# Mutating an antibody Fv against acyl carrier protein

The target is acyl carrier protein from Alphaproteobacteria.

Target sequence: MNIEEKIRTLITQNVGGVDGNAIPSDAILLEAGLDSLDTATVLLEVQEEFDITLPEGQENDFDTIAKMTKFVSNLLK

Starting design, numbered sequentially along its heavy (H:) and light (L:) chains: VH: EVQLVESGGGLIQPGGSLRLSCAASGLTLSKYDIHWVRQAPGKGLEWVSVLLPNGNTYYADSVKGRFTISRNNSKNTLYLQMNSLRAEDTAIYYCARGEGFFLGSWGQGTLVTVSS VL: DIQMTQSPSSVSASVGDRVTITCRASQGIRYPSAWYQQKPGKAPQLLIYAIDFLYSGVPPRFSGSGSGTDFTLTITSLQPEDFASYYCQQSNSNSPGTFGGGTKVEIK

Here is the predicted structure of the unmutated complex.
């Protein structure tokens, strides 16, 4: 399972009523049906899944699936 | 707002000891990797030490056995105990918060001069 | 054990110039680069993290790129406030926080 697929799975598993596979990769998550608690939960799960730390105060760098995937990819290569 | 303030620098003779402090506000130090980084006058950055949330410590070879990093959680303050100081330890010492692999917040530094 | 080779060690440039600074890790397992800017008499500040992410407040004339062991910082139109020293950083699994030797960007 690649990084993007894992992130989409985490969204589906942790956000009720949202199918992570239906979200366009460049869609802002707050505009795609997640609230601020949902997005915070997803970011926590991403950090745990990939054993990484997201920088604080950079929320716009993690507000889409594509941005999260890129960040994780950059850290794991 | 994260703020790190170093203190305790000064002039010391070779062989002496000095303890640096880094007082933090806007973050809980025990939750982050906190580093000491130094810069000799006119030179580049040199990593010195890190203290992890789990209490593990790591040191650059140049300071191993002479320097000890620690923290006091109730005061939210990081320390660097420097013993057996040498002229080559002369530098500005910065504390910096780790944000994963990156040092996102830096103090202003405190100058340590080791000279006769 | 990883050495970071940063080049050039200095560059003389004019306002408006494009400046490129490179950083190469000496071997093996590689973590993404970060870039720091340090103005004279000031602490370093994080500029670019995770290869090509701009830290908050950094102007878009700064960009990062790279892969494998080779990473670059580019300033596309040098401004007076960009005359500073720049340091790359890369960690590996065995060594937190290894810095390159620095690049001083000076006014021509």
């Amino acid at each position: 399972m690649n990084i993007e697929e894992k992130i989409r799975t985490l969204i589906t598993q942790n956000v009720g009523g949202v199918d992570g596979n239906a979200i366009p990769s460049d869609a802002i998550l707050l505009e795609a049906g997640l609230d601020s608690l949902d997005t915070a939960t997803v970011l926590l799960e991403v950090q745990e899944e990939f054993d990484i730390t997201l920088p604080e105060g950079q929320e716009n760098d993690f507000d889409t699936i594509a941005k999260m995937t890129k960040f994780v990819s950059n850290l794991l290569k | 707002e994260v703020q790190l303030v170093e203190s305790g620098g000064g002039l010391i003779q070779p062989g002496g000891s000095l303890r640096l402090s880094c007082a933090a506000s806007g973050l809980t130090l025990s939750k982050y990797d906190i580093h000491w980084v130094r810069q000799a006058p006119g030179k580049g950055l040199e990593w010195v030490s890190v203290l992890l949330p789990n209490g593990n410590t790591y040191y650059a070879d140049s300071v191993k056995g002479r320097f000890t990093i620690s923290r006091n959680n109730s005061k939210n303050t990081l320390y660097l105990q420097m013993n057996s100081l040498r002229a080559e330890d002369t530098a500005i010492y910065y504390c910096a918060r780790g944000e994963g692999f990156f040092l996102g917040s830096w103090g202003q530094g405190t100058l340590v001069t080791v000279s006769s | 054990d990883i050495q970071m080779t940063q080049s050039p060690s200095s560059v003389s440039a004019s306002v408006g110039d494009r400046v490129t600074i490179t950083c190469r890790a000496s071997q093996g397992i590689r973590y993404p680069s970060a870039w720091y800017q340090q103005k004279p008499g000031k602490a370093p500040q994080l500029l670019i993290y995770a290869i090509d992410f701009l830290y908050s407040g950094v102007p878009p004339r700064f960009s990062g790129s790279g892969s494998g062991t080779d990473f670059t910082l580019t300033i596309t139109s040098l401004q007076p406030e960009d005359f500073a020293s720049y340091y790359c950083q890369q960690s590996n699994s065995n060594s937190p926080g290894t810095f390159g030797g620095g690049t001083k960007v000076e006014i021509k």

Every structure and binding outcome here is computed, and none is measured.

## Mutant 1: L:Leu54 to Ile

Changing L:Leu54 to Ile moves predicted binding in neither direction. This CDR-L2 leucine only grazes Gln58 and Asp61 of the target, whose residues carry no prefix, and isoleucine does the same. Moving a branch on a side chain so loosely involved probably changes little. The starting design remains the best design so far.

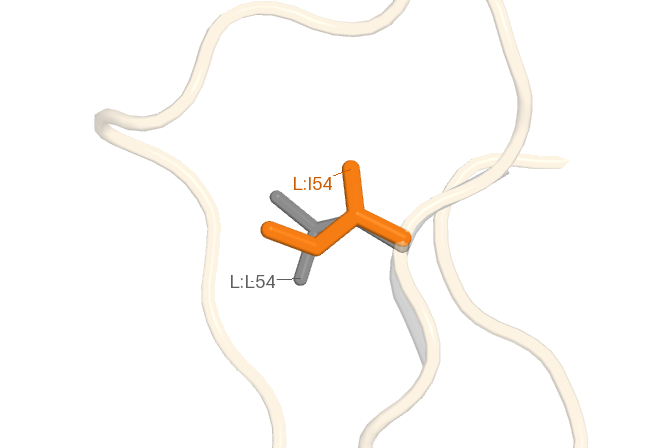
L:Leu54 to Ile, with the old side chain gray and the new one orange; target residues, blue in close-ups, are too distant to appear here. Each close-up shows one of several predicted models, with close polar atoms joined by dashes; the description keeps to bonds found in a majority of the models.

## Mutant 2: L:Pro32 to Glu

Relative to the best design so far, L:Pro32 to Glu seems to leave predicted complex formation unaffected. The CDR-L1 proline rests against Asn74 and Leu75 on a target helix. Glutamate keeps only the Leu75 contact, perhaps through the methylene groups of its side chain. The lost packing against Asn74 appears to cost little, but the mutation is not kept.

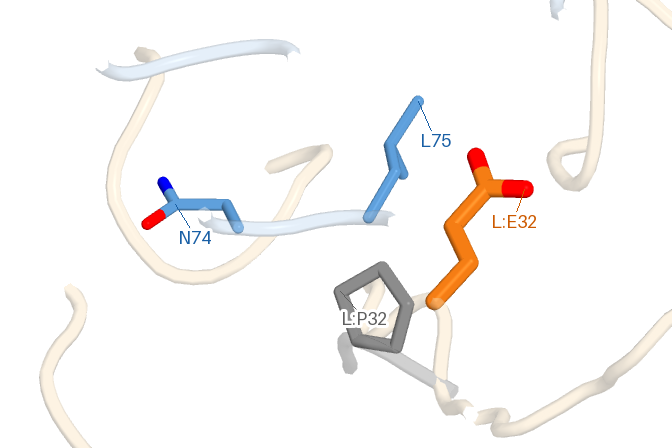
L:Pro32 to Glu, beside target Asn74 and Leu75.

## Mutant 3: L:Phe53 to Gln

In terms of predicted binding, L:Phe53 to Gln is a step backward from the best design so far. The CDR-L2 phenylalanine lies against Asp61, Lys70 and Phe71, a setting where a ring can cover both a lysine's hydrocarbon stem and another aromatic group. The mutant cannot be placed reliably on the target, so its contacts are unknown. A flexible, polar amide is probably a poor substitute for that flat surface, and phenylalanine stays.

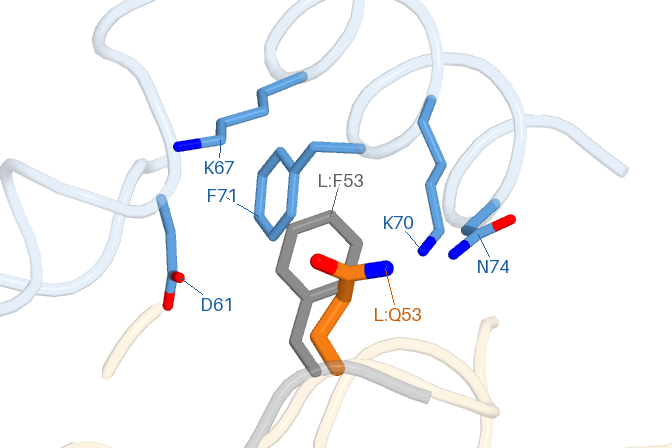
L:Phe53 to Gln, laid onto the earlier design's pose near target Asp61, Lys70 and Phe71.

## Mutant 4: H:Gly100 to Ala, L:Ile51 to Pro, L:Phe53 to Leu

With H:Gly100 to Ala, L:Ile51 to Pro and L:Phe53 to Leu together, predicted binding goes down. Beforehand, H:Gly100 in CDR-H3 just brushes Thr53, L:Ile51 in CDR-L2 leans on Asn74, and L:Phe53 covers Asp61, Lys70 and Phe71. No dependable arrangement of the complex emerges afterward. Alanine could restrict the heavy-chain loop, proline could distort CDR-L2, and leucine removes a ring, but these effects cannot be separated here. All three mutations are dropped.

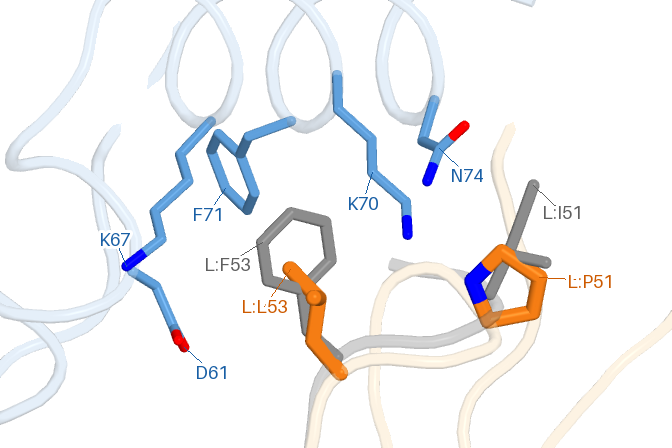
L:Phe53 to Leu and L:Ile51 to Pro, with target Asp61, Lys70, Phe71 and Asn74.

## Mutant 5: L:Tyr49 to Val

Compared with the best design so far, L:Tyr49 to Val is predicted to disfavor complex formation. Although it is a framework residue, this tyrosine sits against Pro55, Gln58 and Phe71 and hydrogen-bonds to Asp61. The valine mutant's position on the target is uncertain. Valine is much shorter and has no hydroxyl, so it likely supplies neither the packing nor the hydrogen bond. Tyrosine is retained.

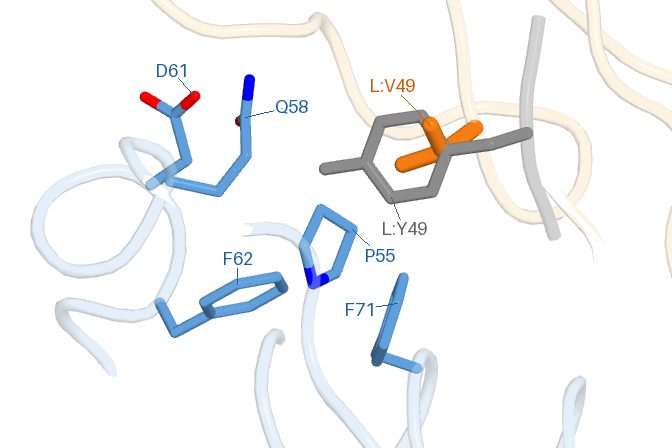
L:Tyr49 to Val, among target Pro55, Gln58, Asp61, Phe62 and Phe71.

## Mutant 6: H:Phe101 to Ser, H:Phe102 to Leu, L:Tyr49 to Leu

For expected binding, combining H:Phe101 to Ser, H:Phe102 to Leu and L:Tyr49 to Leu is a setback. The two CDR-H3 phenylalanines originally touch Leu75, while L:Tyr49 spans the target's Pro55 loop and Phe71. With all three rings gone, there is no trustworthy pose from which to read new contacts. Losing the tyrosine is a plausible contributor given the valine result, though this mutant does not isolate it. The set is discarded.

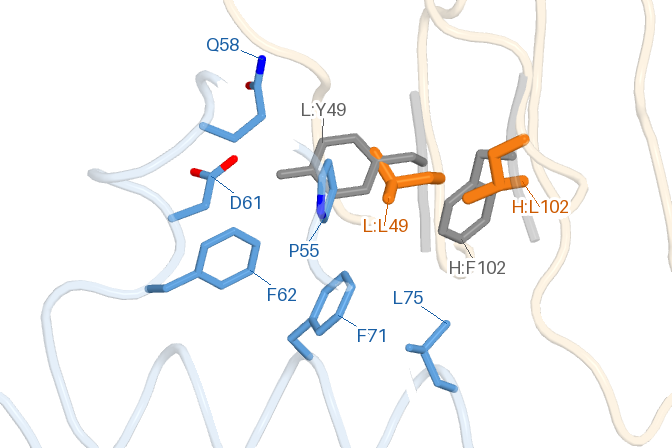
L:Tyr49 to Leu and H:Phe102 to Leu, overlaid on the earlier pose with target Pro55, Gln58, Asp61, Phe71 and Leu75.

## Mutant 7: L:Arg30 to Glu, L:Asp52 to Glu, L:Phe53 to Ser

Together, L:Arg30 to Glu, L:Asp52 to Glu and L:Phe53 to Ser send computed binding downward. L:Arg30 in CDR-L1 only skims Lys77, whereas L:Asp52 in CDR-L2 forms a salt bridge with Lys70 and a hydrogen bond with Asn74. The mutant complex is too uncertain to inspect. Glutamate at L:52 keeps the charge but may overreach those partners, and serine at L:53 gives up the ring that meets Phe71. No single mutation can be blamed, and none is kept.

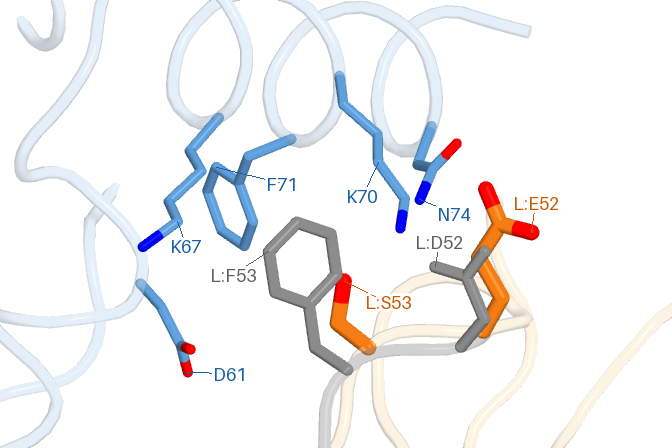
L:Phe53 to Ser and L:Asp52 to Glu, placed on the earlier pose beside target Asp61, Lys70, Phe71 and Asn74.

## Mutant 8: H:Glu99 to Met

Relative to the best design so far, H:Glu99 to Met seems to disfavor formation of the modelled complex. The CDR-H3 glutamate lies against Pro55, and the methionine mutant has no well-defined pose. Methionine should be able to pack against a proline, so that contact alone does not explain the loss. Glutamate stays.

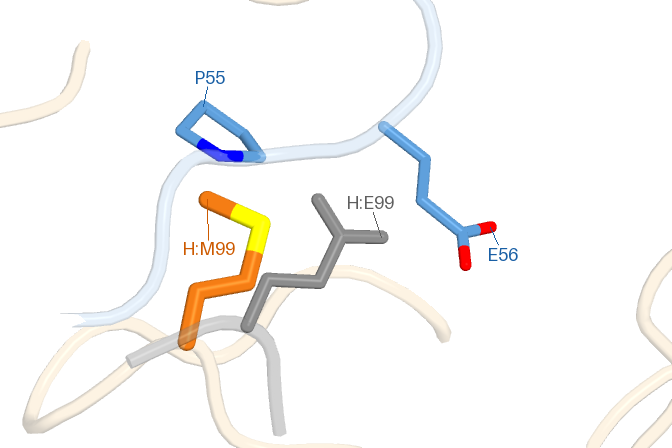
H:Glu99 to Met, next to target Pro55 and Glu56.

## Mutant 9: L:Phe53 to His

In predicted binding, L:Phe53 to His falls behind the best design so far. Histidine keeps a flat ring where phenylalanine meets Asp61, Lys70 and Phe71, yet the mutant cannot be positioned with confidence. Its ring is smaller and more polar, which suggests that aromatic character alone is insufficient and that size or hydrophobicity also matters. The mutation is set aside.

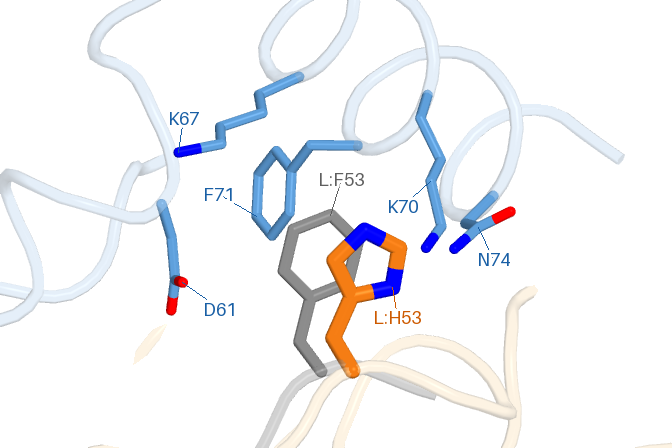
L:Phe53 to His, superimposed on the earlier pose with target Asp61, Lys70 and Phe71.

## Mutant 10: H:Phe102 to Met

H:Phe102 to Met leaves computed binding about level. The CDR-H3 phenylalanine touches Leu75, while methionine makes no consistent contact with the target. This ring's contact with Leu75 therefore looks dispensable, in contrast to those of L:Tyr49 and L:Phe53. With nothing gained, the mutation is not carried forward.

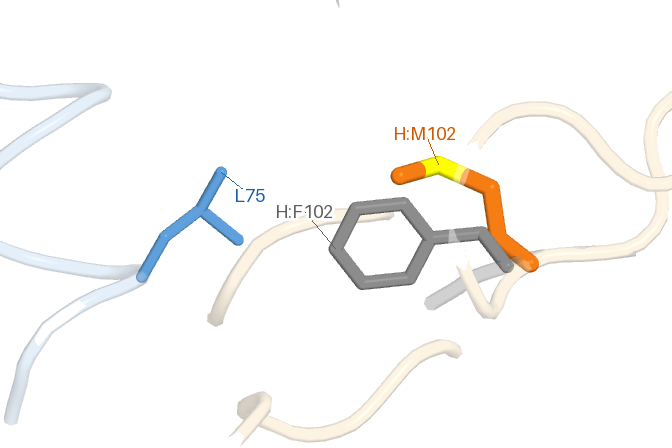
H:Phe102 to Met, with target Leu75.

## Mutant 11: L:Phe53 to Arg

Against the best design so far, L:Phe53 to Arg is expected to disfavor complex formation. Arginine could in principle pair with Asp61, but it would also bring positive charge toward Lys70 and remove the phenyl ring from Phe71. Without a reliable pose, the new contacts cannot be checked. As with glutamine and histidine, the simplest inference is that this site prefers a broad nonpolar face. Phenylalanine stays.

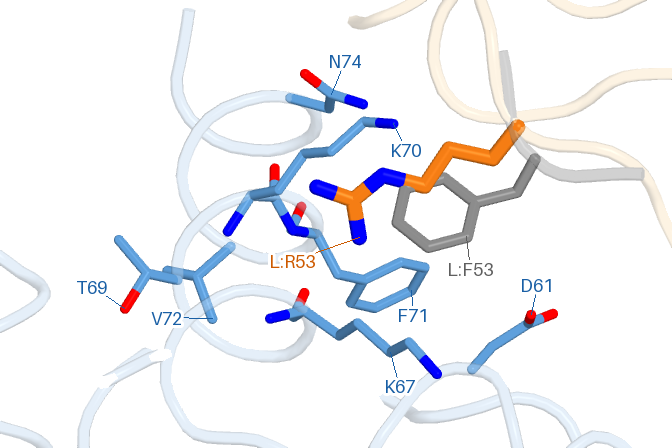
L:Phe53 to Arg, laid onto the earlier pose among target Asp61, Lys67, Lys70 and Phe71.

## Mutant 12: H:Glu99 to Ile

In terms of modelled binding, H:Glu99 to Ile is a step backward and is not kept. Glutamate contacts Pro55, whereas the isoleucine mutant's placement is unresolved. Both a flexible and a branched hydrophobic side chain have now fared worse here. The carboxylate may help maintain CDR-H3's shape or suit a partly solvated site, though the contacts establish neither explanation.

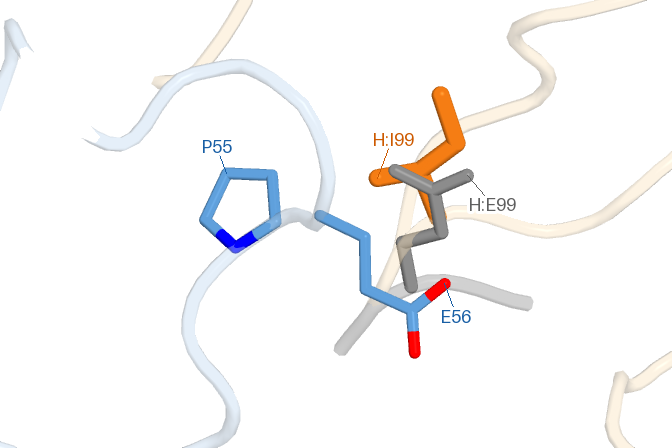
H:Glu99 to Ile, beside target Pro55 and Glu56.

## Mutant 13: L:Tyr55 to Trp

L:Tyr55 to Trp moves predicted binding sharply upward. Tyrosine at this CDR-L2 position rests on Gln58 alone. Tryptophan keeps that contact and also reaches the target's Pro55. Proline rings sit well against aromatic faces, so the larger indole probably completes the packing around a residue already contacted by L:Tyr49 and H:Glu99. This mutant becomes the best design so far.

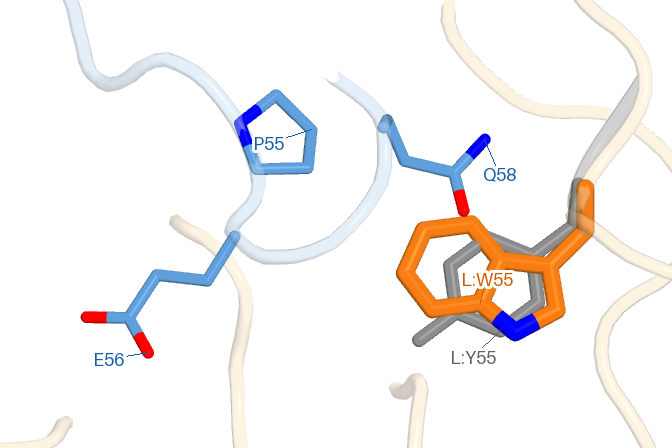
L:Tyr55 to Trp, with target Pro55, Glu56 and Gln58.

## Mutant 14: H:Gly104 to Thr

Relative to the best design so far, H:Gly104 to Thr is predicted to strongly favor complex formation. Neither residue at this CDR-H3 position makes a lasting target contact. The one new feature is that H:Glu99 lies close to Glu56, a pairing of like charges that would ordinarily be unfavorable, so the contacts do not explain the gain. Threonine might stiffen the loop in a useful shape, since it allows fewer backbone conformations than glycine. It is carried forward with L:Trp55.

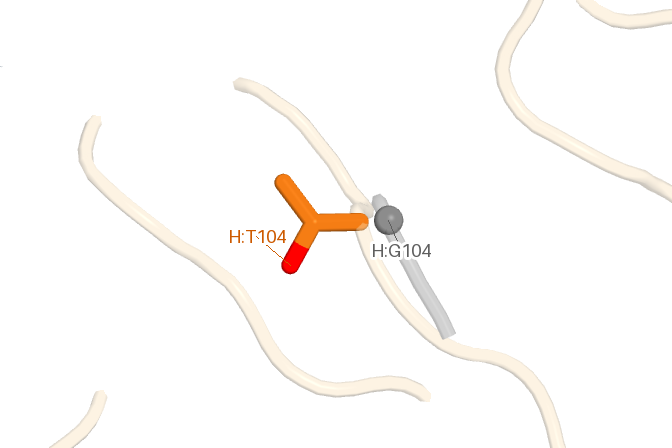
H:Gly104 to Thr, with no target residue near enough to draw.

## Mutant 15: H:Phe101 to Tyr

For computed binding, H:Phe101 to Tyr is neither a gain nor a loss. Although H:Phe101 touches Leu75 in the starting design, it has no persistent target contact in the best design so far, and tyrosine makes none either. Elsewhere, L:Ser56 gains a hydrogen bond to Gln58 without evident benefit. The added hydroxyl seems to find no partner on the target, and the mutation is left out.

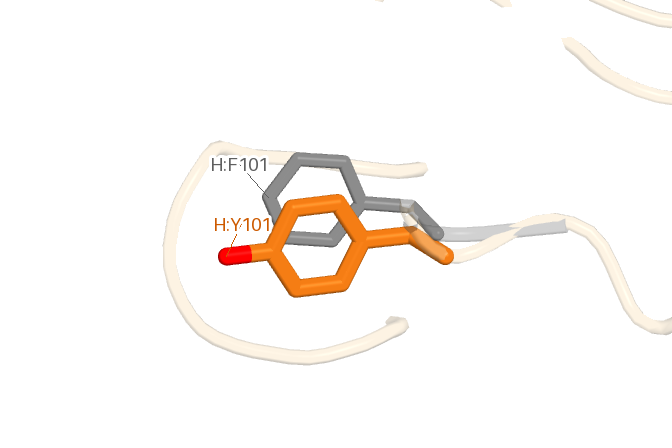
H:Phe101 to Tyr, with the target too far away to be shown.

## Mutant 16: L:Arg30 to Gly, L:Tyr31 to Lys, L:Ser56 to Leu

With L:Arg30 to Gly, L:Tyr31 to Lys and L:Ser56 to Leu, predicted binding goes up. In CDR-L1, glycine gives up the arginine's glancing contacts with Leu75 and Lys77, and L:31 has no stable target contact before or after. In CDR-L2, leucine preserves the serine's hydrogen bond to Gln58 because that bond comes from the backbone. The backbone of L:Leu54 gains another to Gln58.

Better seating of CDR-L2 against Gln58 could explain the improvement, as could removing a positive charge near Lys77. The credit cannot be divided, and all three mutations enter the best design so far.

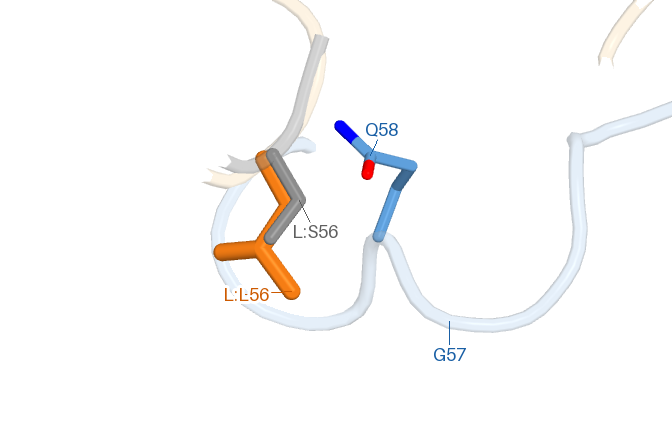
L:Ser56 to Leu, beside target Gly57 and Gln58.

## Mutant 17: L:Phe53 to Leu

Compared with the best design so far, L:Phe53 to Leu is predicted to strongly disfavor complex formation. Leucine still meets Asp61 and Phe71 but no longer lies against Lys70, and L:Tyr49 loses a contact with Phe62 that it has acquired since the start. Tested alone, this mutation suggests that hydrophobicity is not enough. The phenyl ring's breadth probably lets it cover Lys70 and support the neighboring packing. Phenylalanine is retained.

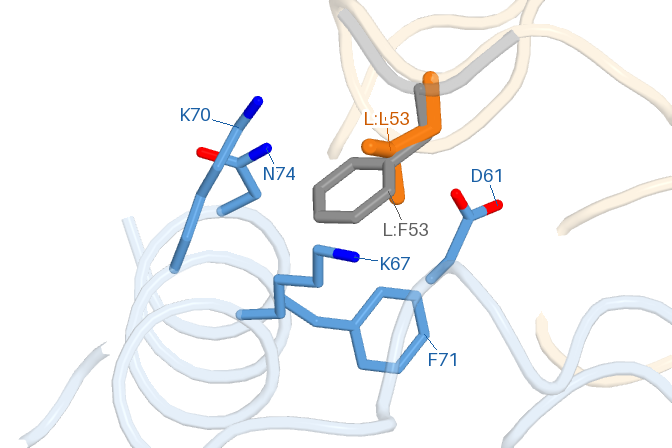
L:Phe53 to Leu, among target Asp61, Lys70 and Phe71.

## Mutant 18: H:Tyr32 to Lys, L:Ala50 to Gly, L:Leu56 to Val

In terms of predicted binding, combining H:Tyr32 to Lys, L:Ala50 to Gly and L:Leu56 to Val is a large step backward. The CDR-H1 tyrosine lies against Glu56 and hydrogen-bonds to it. Lysine forms a salt bridge there instead, but H:Arg97 in CDR-H3 loses its own bridge to Glu56, so one ion pair merely replaces another.

In CDR-L2, glycine at L:50 keeps the backbone hydrogen bond to Asn74 but loses alanine's contact with Phe71. Valine at L:56 preserves the backbone bond to Gln58. The losses around Glu56 and Phe71 are plausible causes, although neither is isolated. None of these mutations is kept.

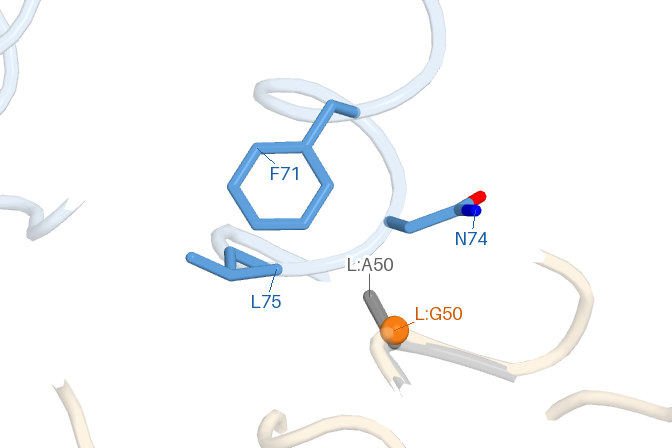
L:Ala50 to Gly, with target Phe71, Asn74 and Leu75.

## The final design

The overall best is mutant 16, which carries H:Gly104 to Thr, L:Arg30 to Gly, L:Tyr31 to Lys, L:Tyr55 to Trp and L:Ser56 to Leu. It is predicted to bind far better than the starting design, and its interface is modelled with confidence.

Final sequence: VH: EVQLVESGGGLIQPGGSLRLSCAASGLTLSKYDIHWVRQAPGKGLEWVSVLLPNGNTYYADSVKGRFTISRNNSKNTLYLQMNSLRAEDTAIYYCARGEGFFLTSWGQGTLVTVSS VL: DIQMTQSPSSVSASVGDRVTITCRASQGIGKPSAWYQQKPGKAPQLLIYAIDFLWLGVPPRFSGSGSGTDFTLTITSLQPEDFASYYCQQSNSNSPGTFGGGTKVEIK

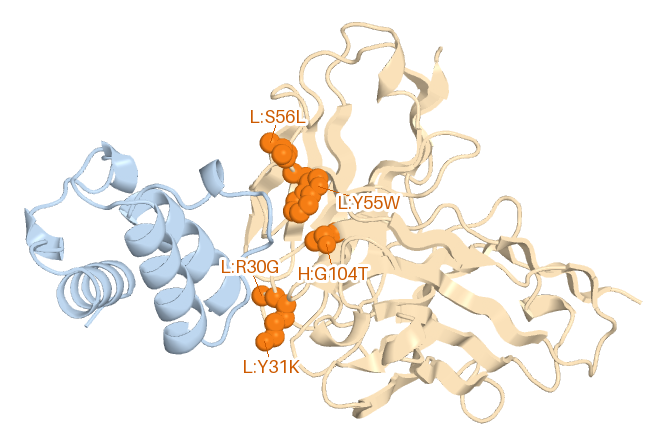
The whole final complex, with the target pale blue, the binder pale orange and the side chains that differ from the start as orange spheres.

## What this target wants from a binder

The predictions favor an interface carried by light-chain positions 49 to 56, spanning the target's loop from Pro55 to Gln58 and its helical surface at Asp61, Lys70, Phe71 and Asn74. Three aromatic residues stand out: tyrosine at L:49 for packing and hydrogen bonds, phenylalanine at L:53 for a broad nonpolar face, and tryptophan at L:55 to reach both Pro55 and Gln58.

The favored design also places L:Ala50 against Phe71 and L:Ile51 against Asn74, pairs acidic L:Asp52 with Lys70, and holds Glu56 with H:Tyr32 and H:Arg97, although none of these is tested alone. The backbones of L:54 and L:56 hydrogen-bond to Gln58. In CDR-H3, the predictions prefer threonine to glycine at H:104, apparently for indirect reasons. They also prefer glutamate at H:99, which in the final design hydrogen-bonds to the backbone of Glu56 despite their like charges.

The substitutions tried at L:32 and L:54, and the single ones at H:101 and H:102, make little predicted difference. The changes to avoid are polar, charged or smaller aliphatic residues at L:53, short aliphatic residues at L:49, and hydrophobic replacements at H:99. A new salt bridge to Glu56 also deserves caution if it comes at the expense of the existing one.